Q: How can an antibody match a largely helical surface where acidic and basic side chains lie among tyrosines and leucines? It has to pair charges and cover nonpolar patches at once. The target is a Cro/C1-type helix-turn-helix DNA-binding domain.

Target sequence: MGDLNRKICDYVATEWIGETQAKTEFALNHNIDEKTARRIYNDKNYTITLYTLNKICEARNIKLSEFFKLLDL

Starting antibody Fv: VH: QVQLLQSGAELVRPGSSVKISCKASGYTFADFVIHWVKQRPGQGLEWIGQIYPRTDSDHYNGNFRDKATLTADKSSSTAYMHLSSLTSEDSAVYFCARRADGDKAFKYWGQGTLVTVSA VL: DIQMTQSPASLSVSVGETVTITCRASENIQEYLIWYQQKQGKSPQLLVYAVDNLADGVPSRFSGSGSGTQYSLKINSLQSEDFGSYYCQHSYSFPQTFGAGTKLEIK

A model of the two together, with the target as the first chain:
Amino acid sequence: MGDLNRKICDYVATEWIGETQAKTEFALNHNIDEKTARRIYNDKNYTITLYTLNKICEARNIKLSEFFKLLDL
Amino acid sequence: QVQLLQSGAELVRPGSSVKISCKASGYTFADFVIHWVKQRPGQGLEWIGQIYPRTDSDHYNGNFRDKATLTADKSSSTAYMHLSSLTSEDSAVYFCARRADGDKAFKYWGQGTLVTVSA
Amino acid sequence: DIQMTQSPASLSVSVGETVTITCRASENIQEYLIWYQQKQGKSPQLLVYAVDNLADGVPSRFSGSGSGTQYSLKINSLQSEDFGSYYCQHSYSFPQTFGAGTKLEIK
């Protein structure tokens, strides 16, 4: 398992989606499909692409470099 | 009713290790991150790190990266913290905690586990 | 890491007085600010979340405020049960960090 990939996906899952938030709402607000949001949250084997991560960050008005600073990476 | 029940106090020698447990009940264990917090006697709170039981992913405060190892056992709804190479600086109360629904605040706390490292 | 500078470190005050505890973050934490109360020998208890929302069962004499890097907890008309330690925490980024605490003692 790519440790970096899970740290990214889990940060989005726990800090942005939230443990109880509806994944369809997150997907709509971040310009990704609902299946992708569900995979980020639930699928430990899902590998996020830079394209998908960038769309999420753009929706939050955060540069990719700022995102990695939030993760302490 | 969410509850976090920790293992009992430990009296250990320098250089040894200890494993503290945090048994969760009243919610779906896999859905919430378990956080760990250190409090030295008469001092403040320090975040150690977290474990996400759904994915077994962990994050550590850099100060604890070589000290603590966090794990979770979904079948028993129990999180564990392993502390290695113990010194007197590790003598503290250790808490597990879970966030509130829909907020990042630690609403649920274990009762604390006192670890005393004594020569 | 974001440092949380909490002041004062201690206060000696009488029942009925009003106190303000402050917490300064070294960077903008975008209102991800939380307050805890801790009685001696007990676990921390959530007091205020998201700057100004009182946790369940917390009396209205407590109030939180602030934005950006500057935050405060105010306790009006102190009661005997309010003595103890108070901690702020940010949850904006990793690592999450706490202020050093404020010990509130009976004068």

A: That depends on the reach, shape and chemistry of each side chain. Antibody positions, numbered sequentially along each chain, are marked heavy or light, and unmarked residues belong to the target. All structures and outcomes here come from prediction, so real binding may differ.

Q: With the starting antibody as the baseline, what does light S93→L do in CDR-L3?

A: The design ranks about the same. Serine rests against L70, and leucine extends that contact to K69. Elsewhere, heavy H59 picks up D72 while heavy S57 lets go of D10, so gains and losses may cancel. The baseline stays.

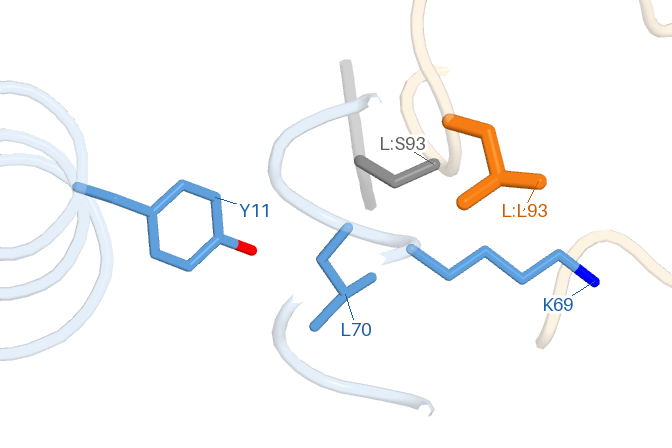
Light S93→L near Y11, K69 and L70, with the old side chain gray, the new one orange and target residues blue. In every panel, a dashed line is a polar contact in that particular model; the text goes by what most predictions agree on, which may be fewer bonds.

Q: What about heavy R54→Y/K104→R?

A: It ranks worse. In the baseline, heavy R54 in CDR-H2 lies against Y41, while heavy K104 in CDR-H3 forms a salt bridge with E15 and a hydrogen bond to its backbone. The variant has no reliable placement on the target, and neither swap can be blamed individually. Both are dropped.

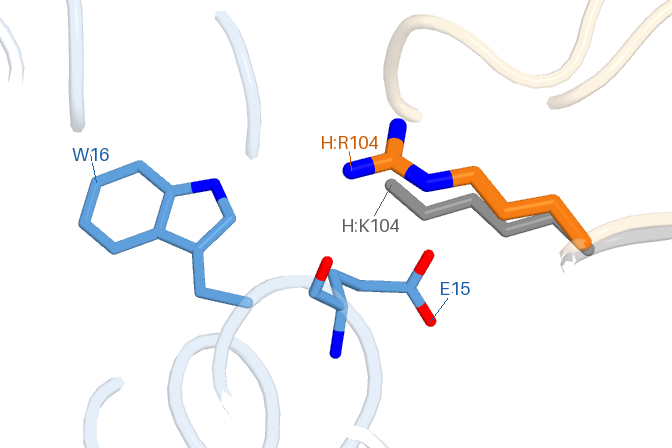
Heavy K104→R near E15 and W16, with the variant laid onto the baseline pose.

Q: And heavy S57→Q, in CDR-H2?

A: Predicted affinity decreases sharply. The small serine sits against D10 and hydrogen bonds to it. Glutamine can also donate hydrogen bonds, but may be too long for so close an approach. That is an inference, since the new pose is uncertain. Serine stays.

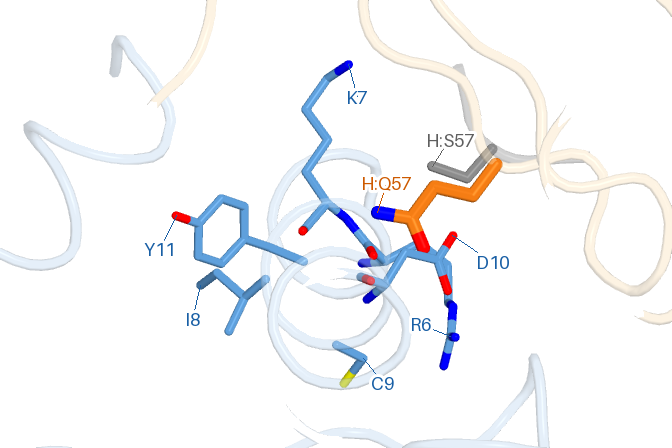
Heavy S57→Q beside the target stretch from R6 to Y11, overlaid on the baseline pose.

Q: How does heavy R99→K fare in CDR-H3?

A: It is far inferior by the score. Arginine makes a salt bridge with E15, and with lysine the complex has no dependable pose. Positive charge alone seems insufficient: the reach and the several hydrogen bond donors of arginine probably matter, so it remains.

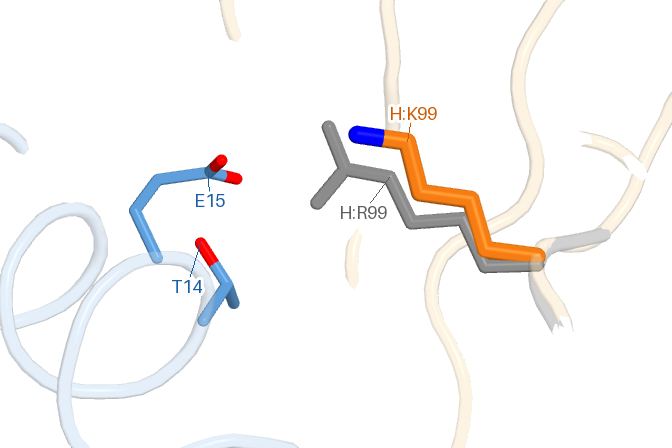
Heavy R99→K near T14 and E15, with the variant superimposed on the baseline pose.

Q: What follows from heavy V33→T in CDR-H1?

A: The ranking is essentially unchanged. Both similarly shaped side chains lie against T14. Heavy K104 gains a salt bridge to E19 and light Y32 a hydrogen bond to it, yet these bring no clear advantage. The baseline keeps valine.

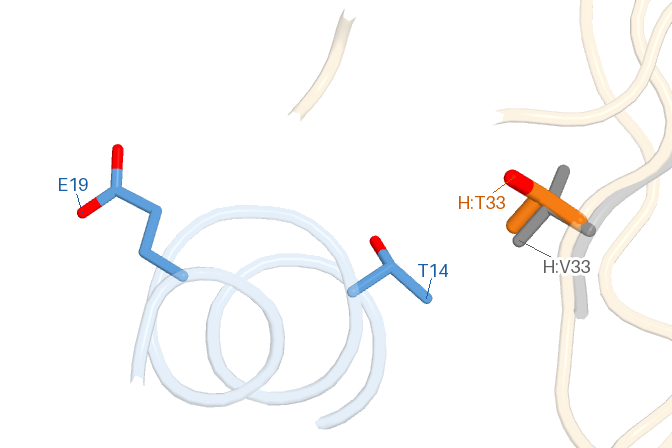
Heavy V33→T with T14 and E19.

Q: And light F94→V, in CDR-L3?

A: This design is predicted to bind more weakly. The phenylalanine ring contacts Y11, E15 and L71, while its backbone hydrogen bonds to that of L70. Valine probably covers too little of this patch, though its placement is unresolved. The swap is set aside.

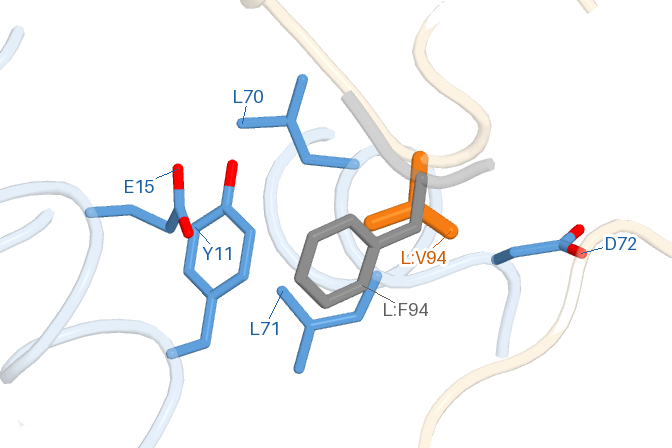
Light F94→V among Y11, E15, L70, L71 and D72.

Q: What happens with heavy S57→T/light F94→P?

A: The pair ranks far worse. No trustworthy pose emerges, but threonine could crowd the serine's contact with D10, and proline lacks both the aromatic ring and a backbone NH, which could compromise the pairing with L70. Their shares cannot be separated, and neither is kept.

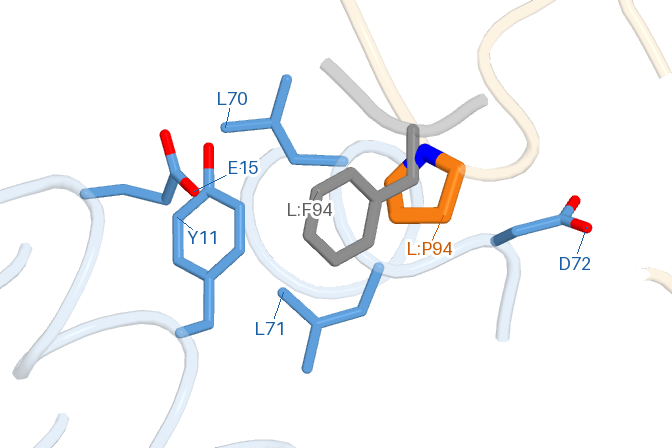
Light F94→P with Y11, E15, L70, L71 and D72.

Q: How about heavy T55→L/R99→K?

A: There is a large decrease in predicted affinity. Heavy T55 in CDR-H2 touches R6 and D10 and hydrogen bonds to the latter, which a leucine side chain cannot do. The new arrangement is uncertain, and heavy R99→K is very damaging alone, so this says little about leucine. The baseline holds.

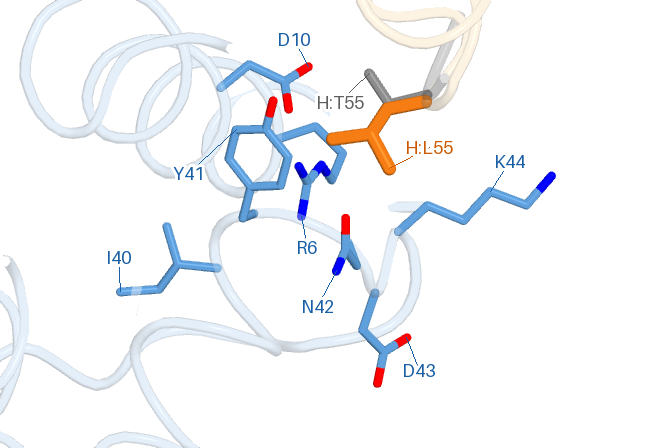
Heavy T55→L near R6, D10 and I40 through K44, laid onto the baseline pose.

Q: What does heavy T55→R/light Q30→R do?

A: It ranks better. Heavy R55 turns threonine's hydrogen bond with D10 into a salt bridge, lies along C9 and K44, and hydrogen bonds to the I40 backbone, while its own backbone bonds to R6. In CDR-L1, where glutamine has no lasting contact, light R30 reaches the N61 backbone and pairs with E66.

Light Y32 also gains hydrogen bonds to E19 and R60. Long cationic side chains plausibly suit these carboxylates and backbone carbonyls, but this comparison cannot divide the credit. Both swaps enter the baseline.

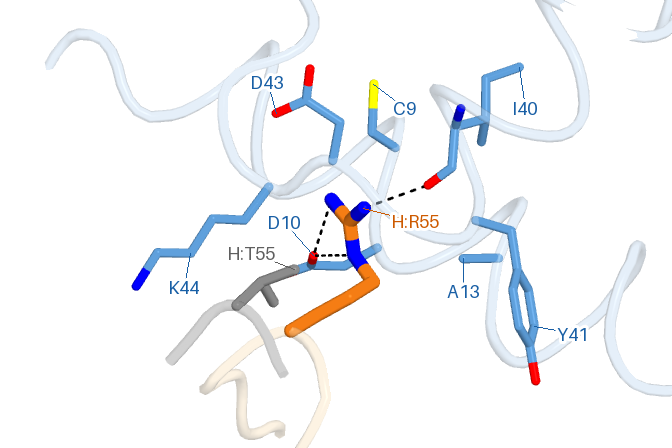
Heavy T55→R among C9, D10, I40, Y41, D43 and K44.

Q: From there, what about light S93→A?

A: Predicted affinity increases. Alanine touches L70 as serine does, and heavy R99 gains a hydrogen bond to the T14 backbone. Shedding a hydroxyl beside a leucine may help, but the earlier leucine swap brings no gain, so being nonpolar is apparently not enough and small size may count too. Alanine is carried forward.

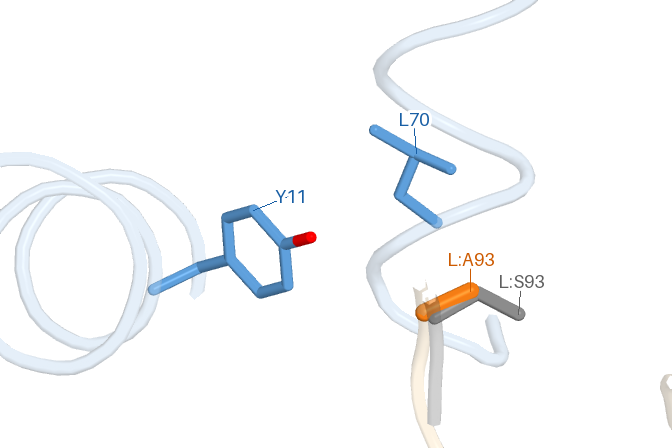
Light S93→A beside Y11 and L70.

Q: And heavy Y52→F, in CDR-H2?

A: The design is superior by the score. The ring still rests on T14 and Y41, but tyrosine's hydrogen bond to the Y41 backbone disappears, as does the salt bridge from light R30 to E66. The contacts do not explain the gain, although they suggest the hydroxyl is dispensable. Phenylalanine joins the baseline.

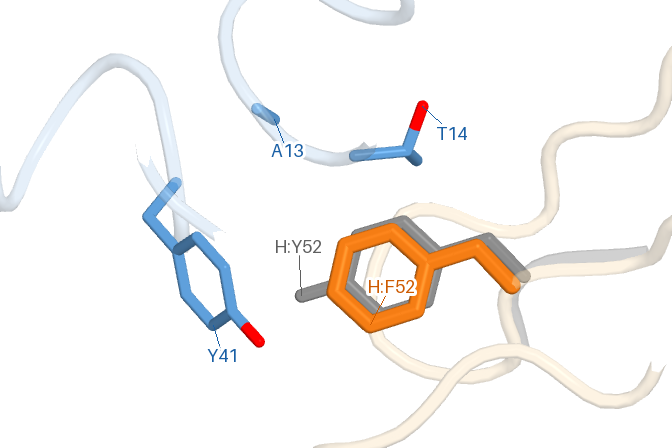
Heavy Y52→F near A13, T14 and Y41.

Q: What comes of heavy R55→T/light F94→L?

A: This pair is predicted to bind far more weakly. Threonine keeps a hydrogen bond and contact with D10, but gives up the salt bridge and arginine's links to R6, C9, I40, Y41, D43 and K44. Leucine retains Y11, L71 and the backbone bond with L70, yet loses E15.

Heavy F52 also shifts from Y41 to D10, and heavy Q50 loses its bond to T14. Either swap could contribute, and the baseline takes neither.

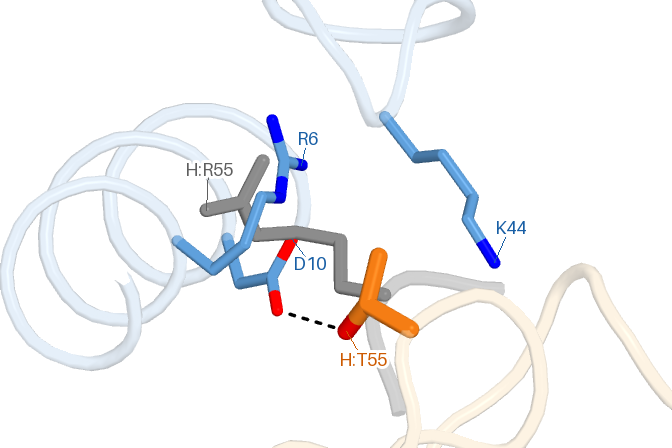
Heavy R55→T near R6, D10 and K44, with the earlier antibody laid onto the new pose.

Q: How does light Y32→D fare in CDR-L1?

A: Predicted affinity stays about level. Tyrosine lies against E19 and hydrogen bonds to it and to R60. Aspartate loses those contacts and brings a negative charge close to E19, while heavy K104 loses its salt bridge with E15. Why this costs so little is unclear from the contacts. Tyrosine remains.

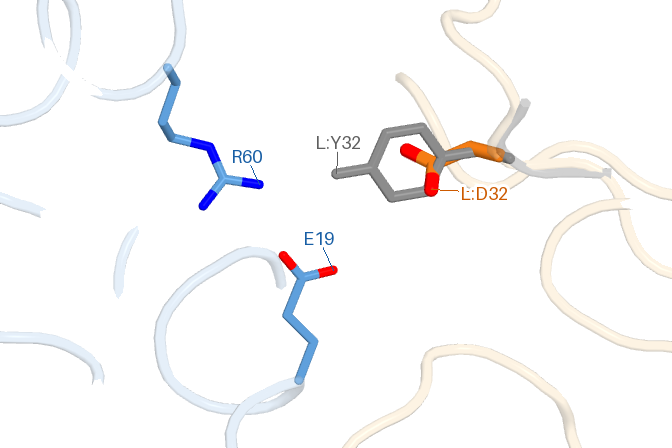
Light Y32→D with E19 and R60.

Q: And light R30→Q?

A: That reversal ranks worse. Arginine hydrogen bonds to the backbones of R60 and N61, whereas glutamine finds no stable partner. This isolates a benefit from light R30 even without the E66 salt bridge, probably because it reaches those carbonyls. Arginine is retained.

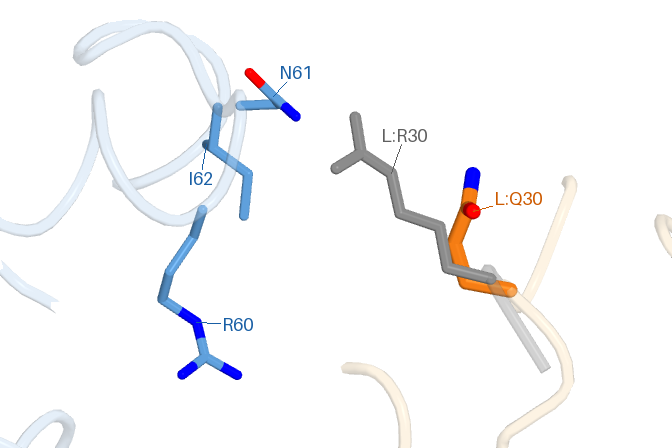
Light R30→Q near R60, N61 and I62.

Q: What about heavy R54→H/light D52→S?

A: The design is predicted to bind more tightly. In this baseline, heavy R54 simply rests on N42. Histidine lies against Y41 and hydrogen bonds to its backbone and to N42, while heavy D31 and R55 lose their links to Y41, and heavy R55 its bond to D43.

Light position 52, in CDR-L2, has no persistent target contact with either residue. Histidine is thus the more visible explanation, but an indirect effect of removing the negative charge cannot be excluded. Both swaps are kept.

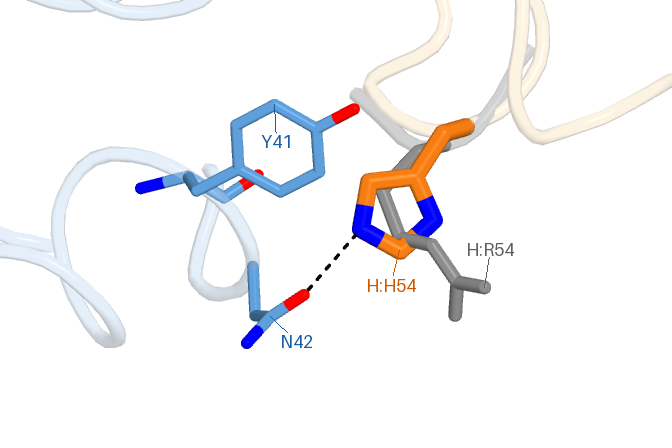
Heavy R54→H with Y41 and N42.

Q: Which design comes out best overall?

A: The one carrying heavy Y52→F/R54→H/T55→R and light Q30→R/D52→S/S93→A. It ranks far better than the start, and its interface is predicted with confidence.

Its sequence: VH: QVQLLQSGAELVRPGSSVKISCKASGYTFADFVIHWVKQRPGQGLEWIGQIFPHRDSDHYNGNFRDKATLTADKSSSTAYMHLSSLTSEDSAVYFCARRADGDKAFKYWGQGTLVTVSA VL: DIQMTQSPASLSVSVGETVTITCRASENIREYLIWYQQKQGKSPQLLVYAVSNLADGVPSRFSGSGSGTQYSLKINSLQSEDFGSYYCQHSYAFPQTFGAGTKLEIK

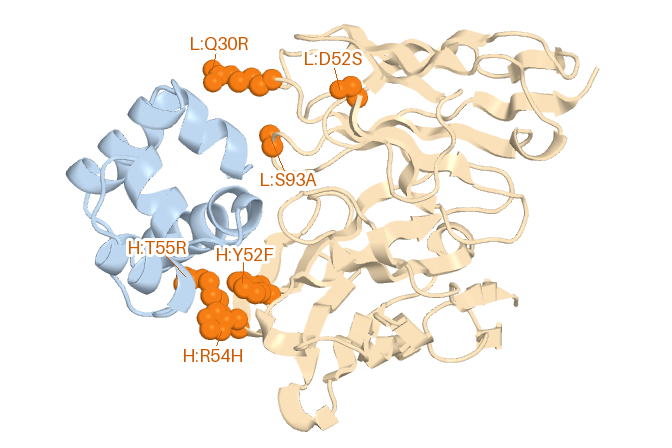
The final complex, with the target pale blue, the antibody pale orange and side chains that differ from the start as orange spheres.

Q: What, then, does this target want from a binder?

A: The predictions favor long, positive hydrogen bond donors facing its acids and backbone carbonyls: heavy R99 at E15, light R30 at R60 and N61, and heavy R55 at D10. They favor phenylalanine at light 94, across Y11 and L71, and at heavy 52, against T14 and Y41. Small residues suit heavy 57, with serine beside D10, and light 93, with alanine beside L70. Heavy K104 at E15 and heavy H54 at Y41 and N42 complete the picture, though the evidence for them, as for heavy R55, comes only from paired swaps.

The predictions argue against lysine at heavy 99, glutamine at heavy 57 or light 30, and trading the ring at light 94 for a smaller side chain. Heavy 33 and light 32 appear more tolerant.